Client: My target is an LSM domain-containing protein from Pseudonocardiaceae: MDTTETRRNPLDALVPDPTGIPPLCSESDFDELLQQLVADSAPRTFAVVQEYGERVDGRIAAWGLAFDDHVNVVSADDGIRMTLGSADRVRHAFTWGRHITARLVWVDRGEGAQRPLE

My starting design is a 93-residue minibinder: MTFREYIERMLDEPEEADLLALLVLIANYAIERGLKPRLEVNGLDTPEYEAVYQEAEELRRLARRAGNEVAAELFARVMEKVAPLVEEERRRQ

Here is the predicted structure of the unmutated complex.
């Protein structure tokens, strides 16, 4: 709706002008297509939780996104960022000695019942 | 136990240490001491001893700038304990 005749975005030169190309589908159908695209591609979200002893205490040490072939992790205190090849490697990086054991706790994305992960 | 205690325990046998865990521990210790580490690990499932040395060196510099001599001493100890392993690692390459 907005005309940009008086304002020029330098990024516009990077793509062809879409003027005259009809919409792919209705607005509601397009919204559904985008939601499906996201659902098909979305990584799984997890927390790295450290357990002290046997259920004595626990804390969230980091958050992560699991993709098909790697994981991205950021520490809860915003000082650590990791890209690692597997979720298991993350778990080992946060397991310290015999008394601090890490596990990954996966976040339910509203896709039905979430099964606990090991 | 404290982050410092875990770090010192791993430095007793640095050739057996999980280097990624050691990197995470020294970063957590830095945060506990009020520093702002910027540990970034990309594509390293098994970090090299040189990576640990370089991170400890950076953290030592941050600690000294902040006037935190206790933290700076710990990071220096990490560097000292790892340095022979860095040299051995370089000879294999």
């Amino acid at each position: 709706m907005d005309t940009t005749e008086t304002r020029r975005n330098p990024l516009d030169a990077l793509v062809p002008d879409p003027t005259g190309i009809p919409p792919l589908c209705s607005e509601s159908d397009f919204d559904e297509l985008l939601q499906q695209l996201v659902a098909d591609s979305a990584p799984r979200t997890f927390a790295v939780v450290q357990e002290y002893g046997e259920r004595v205490d626990g804390r969230i040490a980091a958050w992560g996104l699991a993709f098909d072939d790697h994981v991205n992790v950021v520490s809860a205190d915003d000082g650590i960022r990791m890209t690692l090849g597997s979720a298991d490697r993350v778990r080992h990086a946060f397991t310290w000695g015999r008394h601090i054991t890490a596990r990954l706790v996966w976040v339910d994305r509203g896709e039905g019942a979430q099964r606990p992960l090991e | 136990m404290t982050f410092r205690e875990y770090i010192e325990r791993m430095l007793d046998e640095p050739e057996e240490a999980d280097l990624l865990a050691l990197l995470v521990l020294i970063a957590n210790y830095a945060i506990e001491r009020g520093l702002k580490p910027r540990l970034e690990v990309n594509g390293l499932d098994t970090p090299e001893y040189e990576a640990v040395y370089q991170e400890a060196e950076e953290l030592r510099r941050l600690a000294r700038r902040a006037g935190n001599e206790v933290a700076a001493e710990l990071f220096a100890r990490v560097m000292e304990k790892v340095a022979p392993l860095v040299e051995e690692e370089r000879r294999r390459q």

How does it sit?

Consultant: Every structure and every verdict on binding here is computed, not measured. The binder's Leu39, Val41 and Gly43 form backbone hydrogen bonds along the target from Gly79 to Thr83, pairing strand with strand. Its second helix lies against target Ile80, Met82, Ala93 and Phe94. Binder Phe3, Tyr6 and Leu25 gather around target Trp96, and binder Asp18 makes a salt bridge with target Arg89.

Client: What happens if the binder's leucine 39 and glutamate 40 both go to aspartate?

Consultant: Leu39 bonds to target Gly79 and Arg81 and leans on Ile80, while Glu40 only grazes Arg81. Predicted affinity is far lower, and no reliable pose emerges. Aspartate suits strands and nonpolar neighbours poorly, so either swap could undermine the pairing.

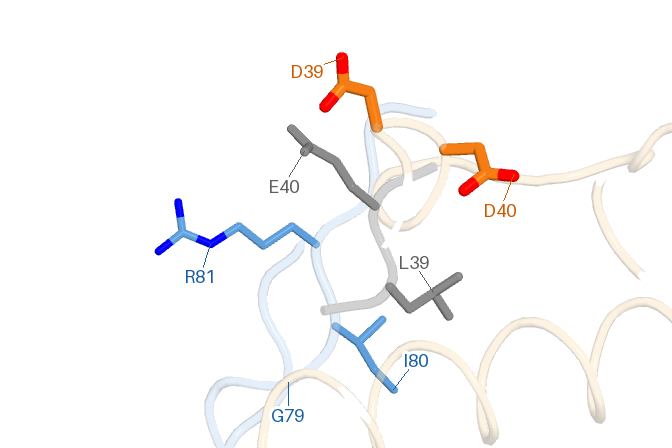
Leucine 39 and glutamate 40 to aspartate, overlaid on the earlier pose, with old side chains gray, new ones orange, and target Gly79, Ile80 and Arg81 blue. These views use one predicted model apiece and draw its polar contacts as dashes; only those that persist from model to model count as bonds in the text.

Client: And leucine 39 to valine with valine 70 to glutamate?

Consultant: Leu39 rests on target Ile80; Val70, in the fourth helix, has no lasting target contact. Predicted affinity is far higher, making this the best design so far, and both swaps carry forward. Val39 keeps leucine's contacts, binder Pro37 now meets target Gly79, and Glu70 stays off the interface. Valine's preference for strands may steady the pairing, though Glu70 could contribute too.

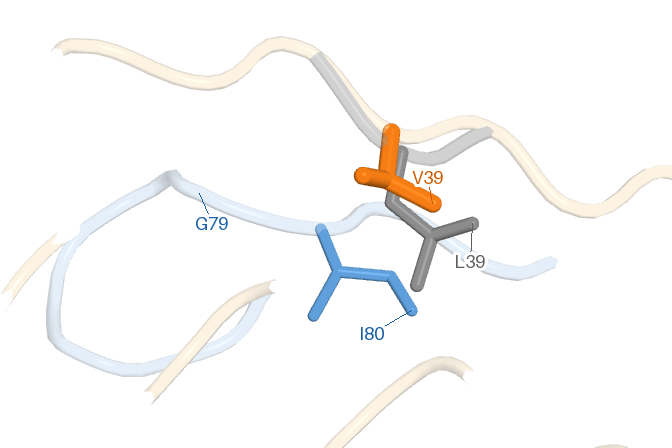
Leucine 39 to valine, beside target Gly79 and Ile80.

Client: From there, what about arginine 38 to leucine?

Consultant: Arg38, in the loop before the strand, just brushes target Gly79. This variant has much lower predicted affinity. Leu38 reaches target Arg81, but binder Pro37 leaves Gly79, so the new contact may come with a less favorable loop shape.

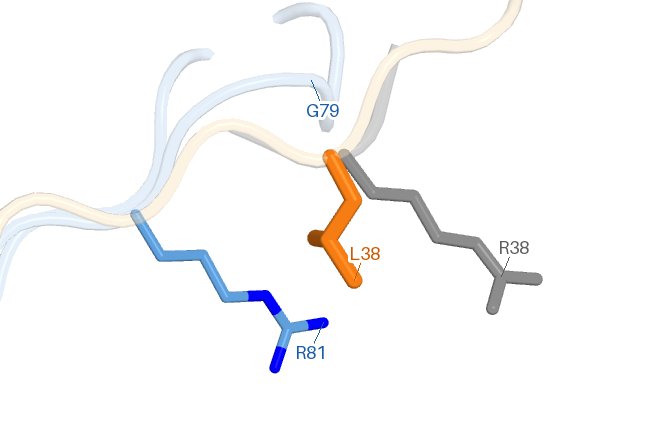
Arginine 38 to leucine, with target Gly79 and Arg81.

Client: How does valine 39 to alanine fare?

Consultant: Val39 pairs with the target strand and touches its Ile80. With alanine, predicted affinity falls sharply. Only the backbone bond to target Arg81 survives at this position, and binder Ile31 loses target Asp77. Alanine is probably too small to hold this end down.

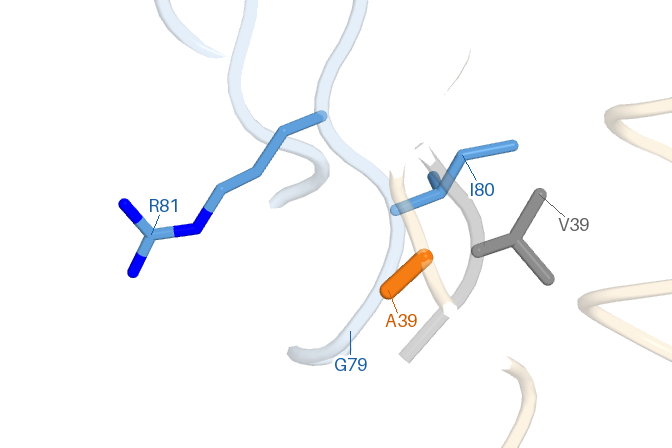
Valine 39 to alanine, opposite target Gly79, Ile80 and Arg81.

Client: And leucine 25 to isoleucine?

Consultant: Leu25, in the second helix, lies against target Trp96. Predicted affinity is lower. Ile25 touches the same residue, so the contacts don't explain it; branching near the backbone may suit the helix less well.

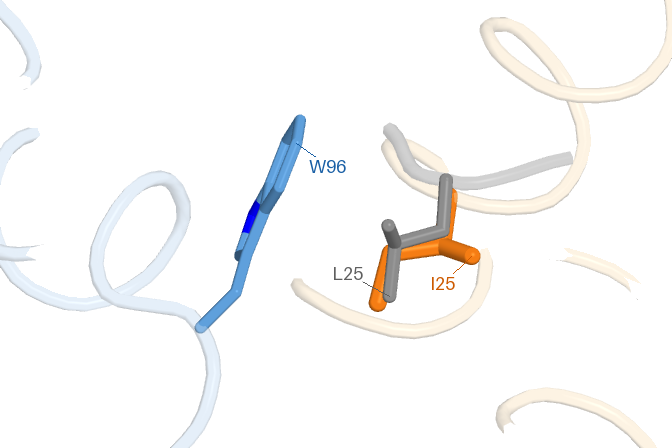
Leucine 25 to isoleucine, near target Trp96.

Client: Suppose arginine 38 goes to leucine and valine 39 to lysine.

Consultant: Arg38 skims target Gly79, and Val39 covers target Ile80. Predicted affinity comes out far lower, with no dependable placement of the binder. Leu38 is already costly alone, and a charge beside nonpolar Ile80 may add to that.

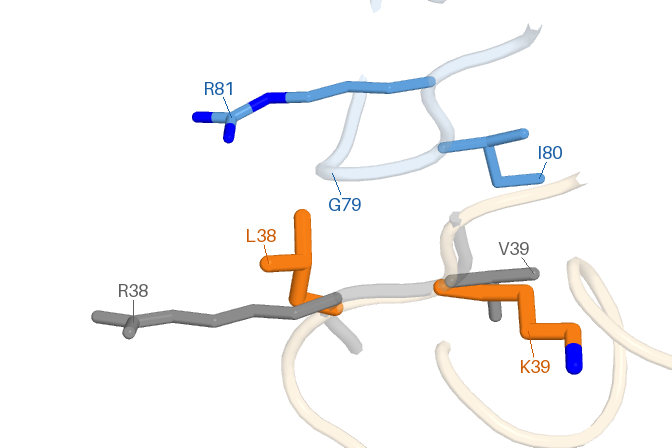
Valine 39 to lysine and arginine 38 to leucine, with target Gly79, Ile80 and Arg81.

Client: What about arginine 38 to tyrosine with valine 41 to asparagine?

Consultant: Arg38 has its light touch on target Gly79, while Val41 sits in the strand against target Ile80 and Met82. The pair greatly lowers predicted affinity. Tyr38 meets target Arg81, and Asn41 still bonds to target Arg81 and Thr83, but binder positions 39 and 41 both lose Ile80. Looser nonpolar packing is a plausible cause, attributable to neither swap alone.

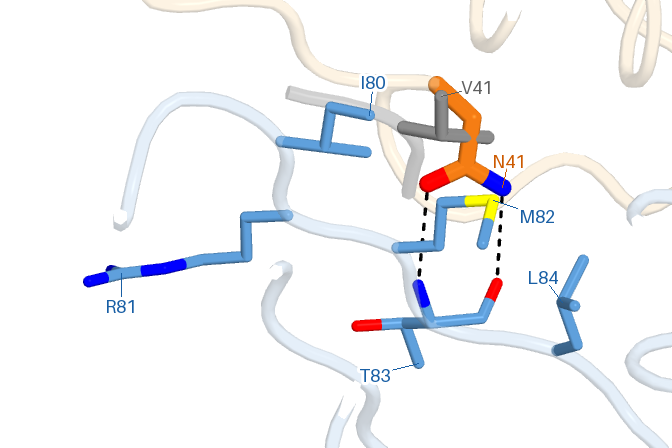
Valine 41 to asparagine, along target Ile80 through Leu84.

Client: And aspartate 18 to histidine?

Consultant: Asp18 forms the salt bridge from a binder loop to target Arg89. Predicted affinity is about the same, so Asp18 stays. His18 makes no steady contact, while binder Val24 gains target Ala93. The bridge seems to add little, perhaps because water competes for both charges.

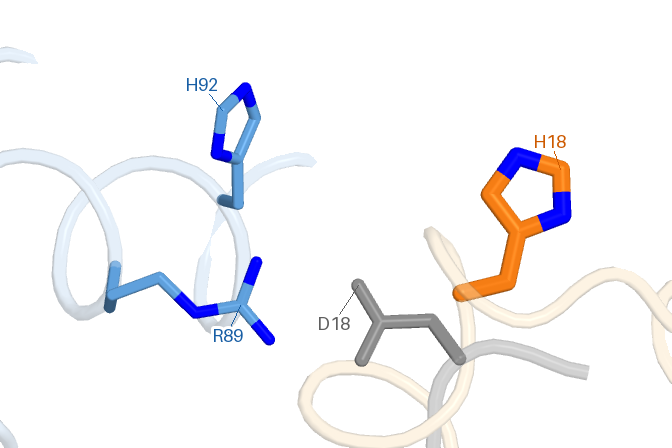
Aspartate 18 to histidine, with target Arg89 and His92.

Client: What comes of tyrosine 6 to arginine plus asparagine 28 to aspartate?

Consultant: Tyr6, in the first helix, rests on target Trp96, which Asn28 in the second hardly reaches. Predicted affinity is essentially unchanged, and neither swap is kept. Arg6 still touches Trp96 and hydrogen-bonds to its backbone, while Asp28 forms a salt bridge with target Arg59. These polar gains may offset losing the aromatic ring.

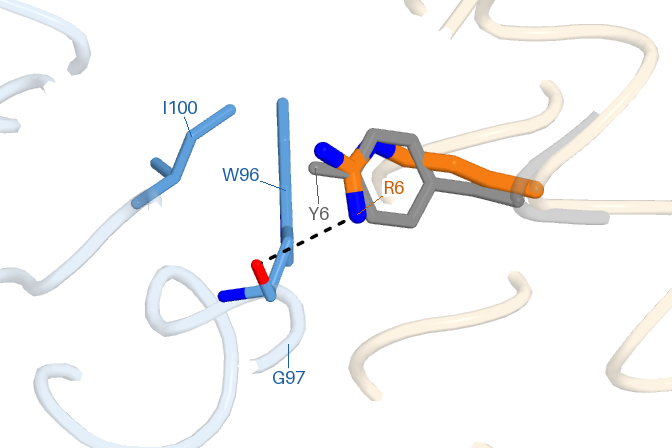
Tyrosine 6 to arginine, beside target Trp96, Gly97 and Ile100.

Client: And valine 41 to alanine?

Consultant: Val41's side chain touches target Ile80 and Met82. Predicted affinity holds about level, and valine stays. Ala41 gives up Ile80 but keeps Met82 and its backbone bonds to target Arg81 and Thr83, suggesting that pairing matters more than bulk here.

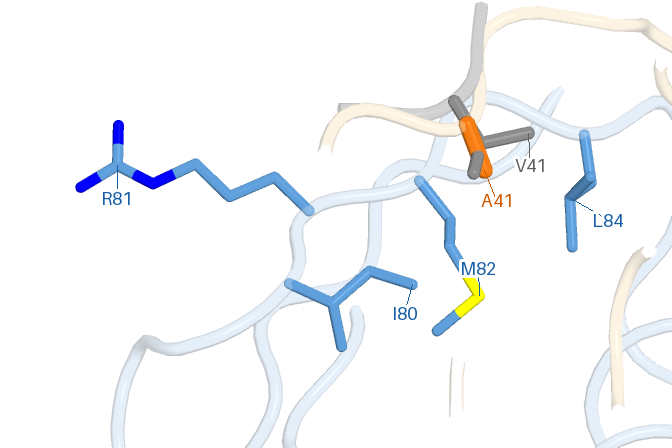
Valine 41 to alanine, with target Ile80, Arg81, Met82 and Leu84.

Client: How about valine 24 to methionine with leucine 44 to lysine?

Consultant: Val24 points from the second helix at target Met82 and Phe94; Leu44, in the loop after the strand, lies on target Leu84 and Gly85. Predicted affinity drops steeply. Met24 adds target Ile80 and Ala93, whereas Lys44 keeps only glancing contacts. Methionine may crowd the site despite touching more, but its effect can't be separated from lysine's.

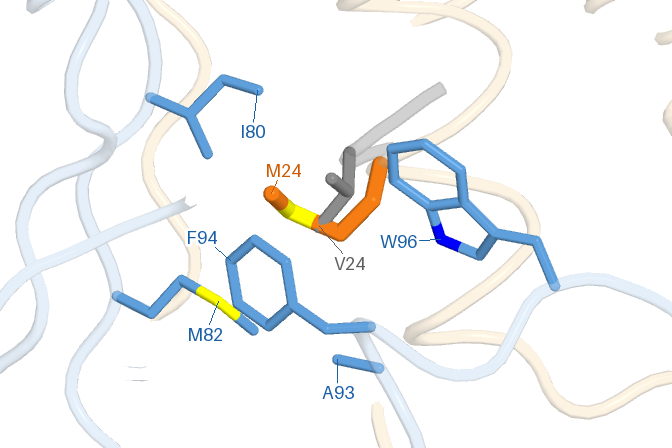
Valine 24 to methionine, among target Ile80, Met82, Ala93, Phe94 and Trp96.

Client: What does tyrosine 6 to arginine do alone?

Consultant: It again replaces the ring lying on target Trp96, and predicted affinity is lower. Arg6 touches Trp96 and bonds to its backbone, which apparently doesn't make up for tyrosine. That suggests Asp28 compensates in the paired variant, possibly through target Arg59.

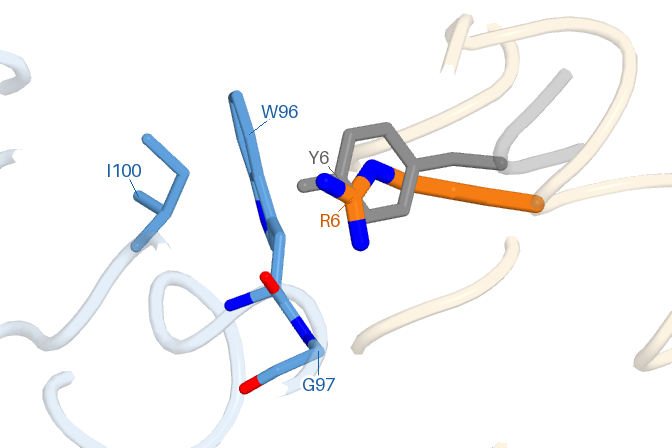
Tyrosine 6 to arginine, with target Trp96, Gly97 and Ile100.

Client: And valine 24 to phenylalanine?

Consultant: Val24 nestles against target Met82 and Phe94. The result is far lower predicted affinity, without a trustworthy pose. A rigid ring probably needs more room than this spot offers.

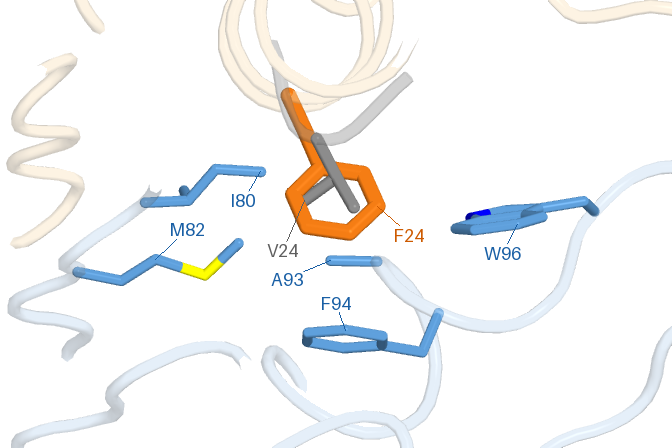
Valine 24 to phenylalanine, with target Ile80, Met82, Ala93, Phe94 and Trp96.

Client: What about leucine 23 to valine?

Consultant: Leu23, also in the second helix, only grazes target Ile80. Predicted affinity goes down. Val23 has no stable target contact, and binder Val39 loses Ile80 too. Leucine may support the nearby packing, and it generally favors helices more than valine does.

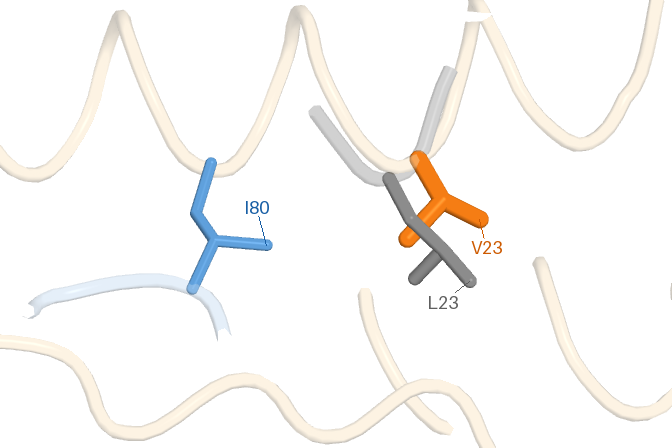
Leucine 23 to valine, near target Ile80.

Client: And valine 24 to glutamate?

Consultant: Val24's partners are target Met82 and Phe94. Predicted affinity is much lower, and the binder finds no convincing position. Burying a charge among those nonpolar side chains is the likely cost.

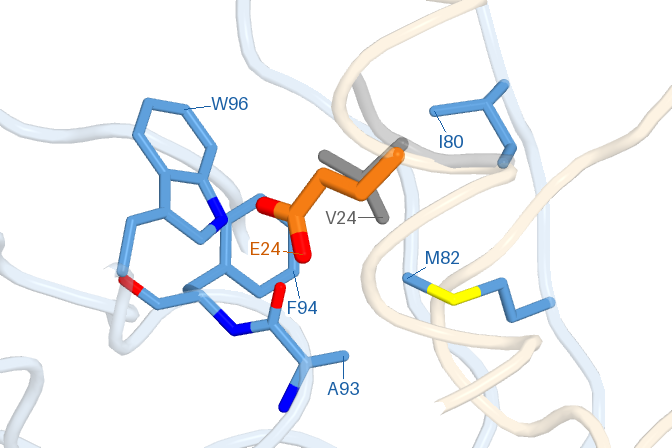
Valine 24 to glutamate, overlaid on the earlier pose, with target Ile80, Met82, Ala93, Phe94 and Trp96.

Client: Suppose valine 39 goes to leucine and leucine 44 to isoleucine.

Consultant: Val39 contacts target Gly79, Ile80 and Arg81, and Leu44 covers target Leu84 and Gly85. Together the swaps leave predicted affinity far lower. Leu39 keeps Ile80 and Arg81 but loses the Gly79 bond, and Ile44 makes no steady contact. This fits a preference for valine at 39, though either swap could be responsible.

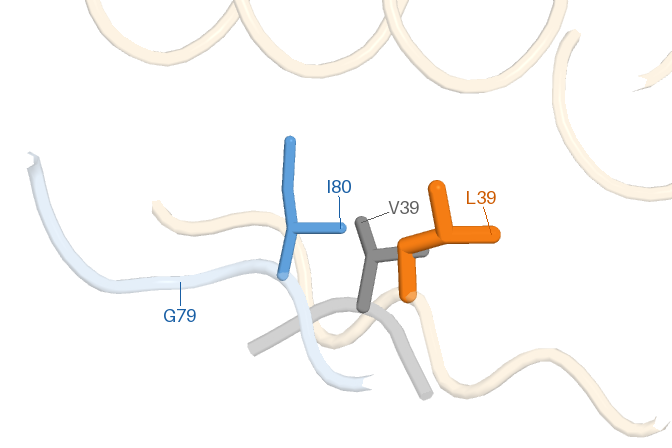
Valine 39 to leucine, beside target Gly79 and Ile80.

Client: How does leucine 44 to histidine compare?

Consultant: It replaces the side chain on target Leu84 and Gly85. Predicted affinity scarcely moves, and leucine stays. His44 only brushes target Thr83 and Leu84, so close packing here seems dispensable. That hints that the partner swaps matter more in the Lys44 and Ile44 variants.

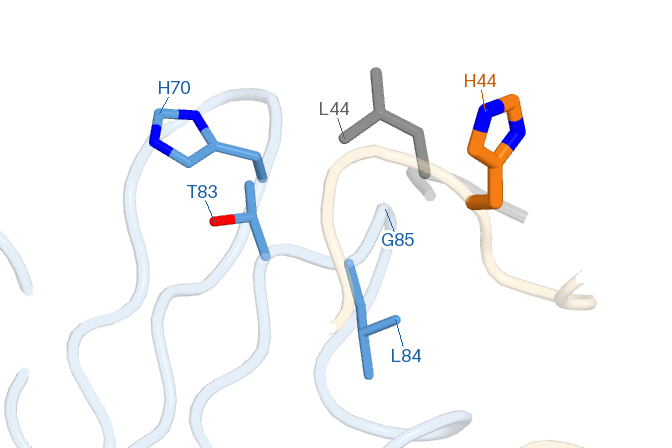
Leucine 44 to histidine, with target His70, Thr83, Leu84 and Gly85.

Client: And leucine 19 to proline?

Consultant: Leu19 begins the second helix and has no steady target contact. Predicted affinity is higher, so this becomes the best design so far. Pro19 merely skims target Arg89, but binder Glu48 gains a salt bridge to that arginine. Binder Val24 picks up target Ile80, while binder Pro37 and Val41 lose target Gly79 and Met82, respectively. Proline often suits a helix's first turn, and its rigidity may help position this one.

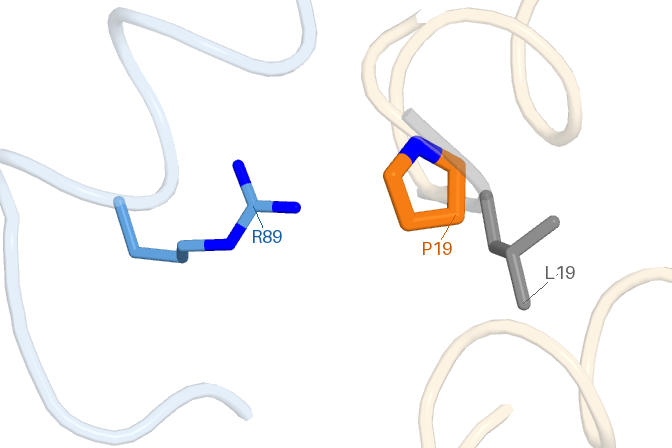
Leucine 19 to proline, near target Arg89.

Client: Which design ranks highest overall?

Consultant: The one carrying Pro19, Val39 and Glu70, with predicted affinity far above the start: MTFREYIERMLDEPEEADPLALLVLIANYAIERGLKPRVEVNGLDTPEYEAVYQEAEELRRLARRAGNEEAAELFARVMEKVAPLVEEERRRQ

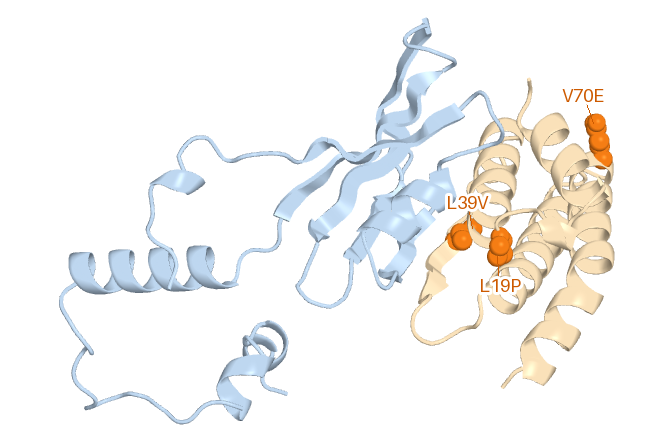
The whole final complex, with the target pale blue, the binder pale orange, and side chains that differ from the start as orange spheres.

Client: So what does this target want from a binder?

Consultant: The predictions favor a strand that pairs with the target from Gly79 to Thr83, beside a helix covering its nonpolar patch. On the binder, that means valine at 39 against target Ile80, valine or alanine at 41, and a compact nonpolar residue at 24 facing target Met82 and Phe94. Around target Trp96, they prefer tyrosine at 6 and leucine at 25. They also favor binder Pro19, Leu23 and Arg38, although these hardly touch the target, while positions 18 and 44 each tolerate histidine.

They argue against bulk or negative charge at 24, alanine at 39, leucine at 38, and branching near the backbone at 23 or 25. Charge at 39 and asparagine at 41 also look unfavorable, though both appear only alongside other swaps.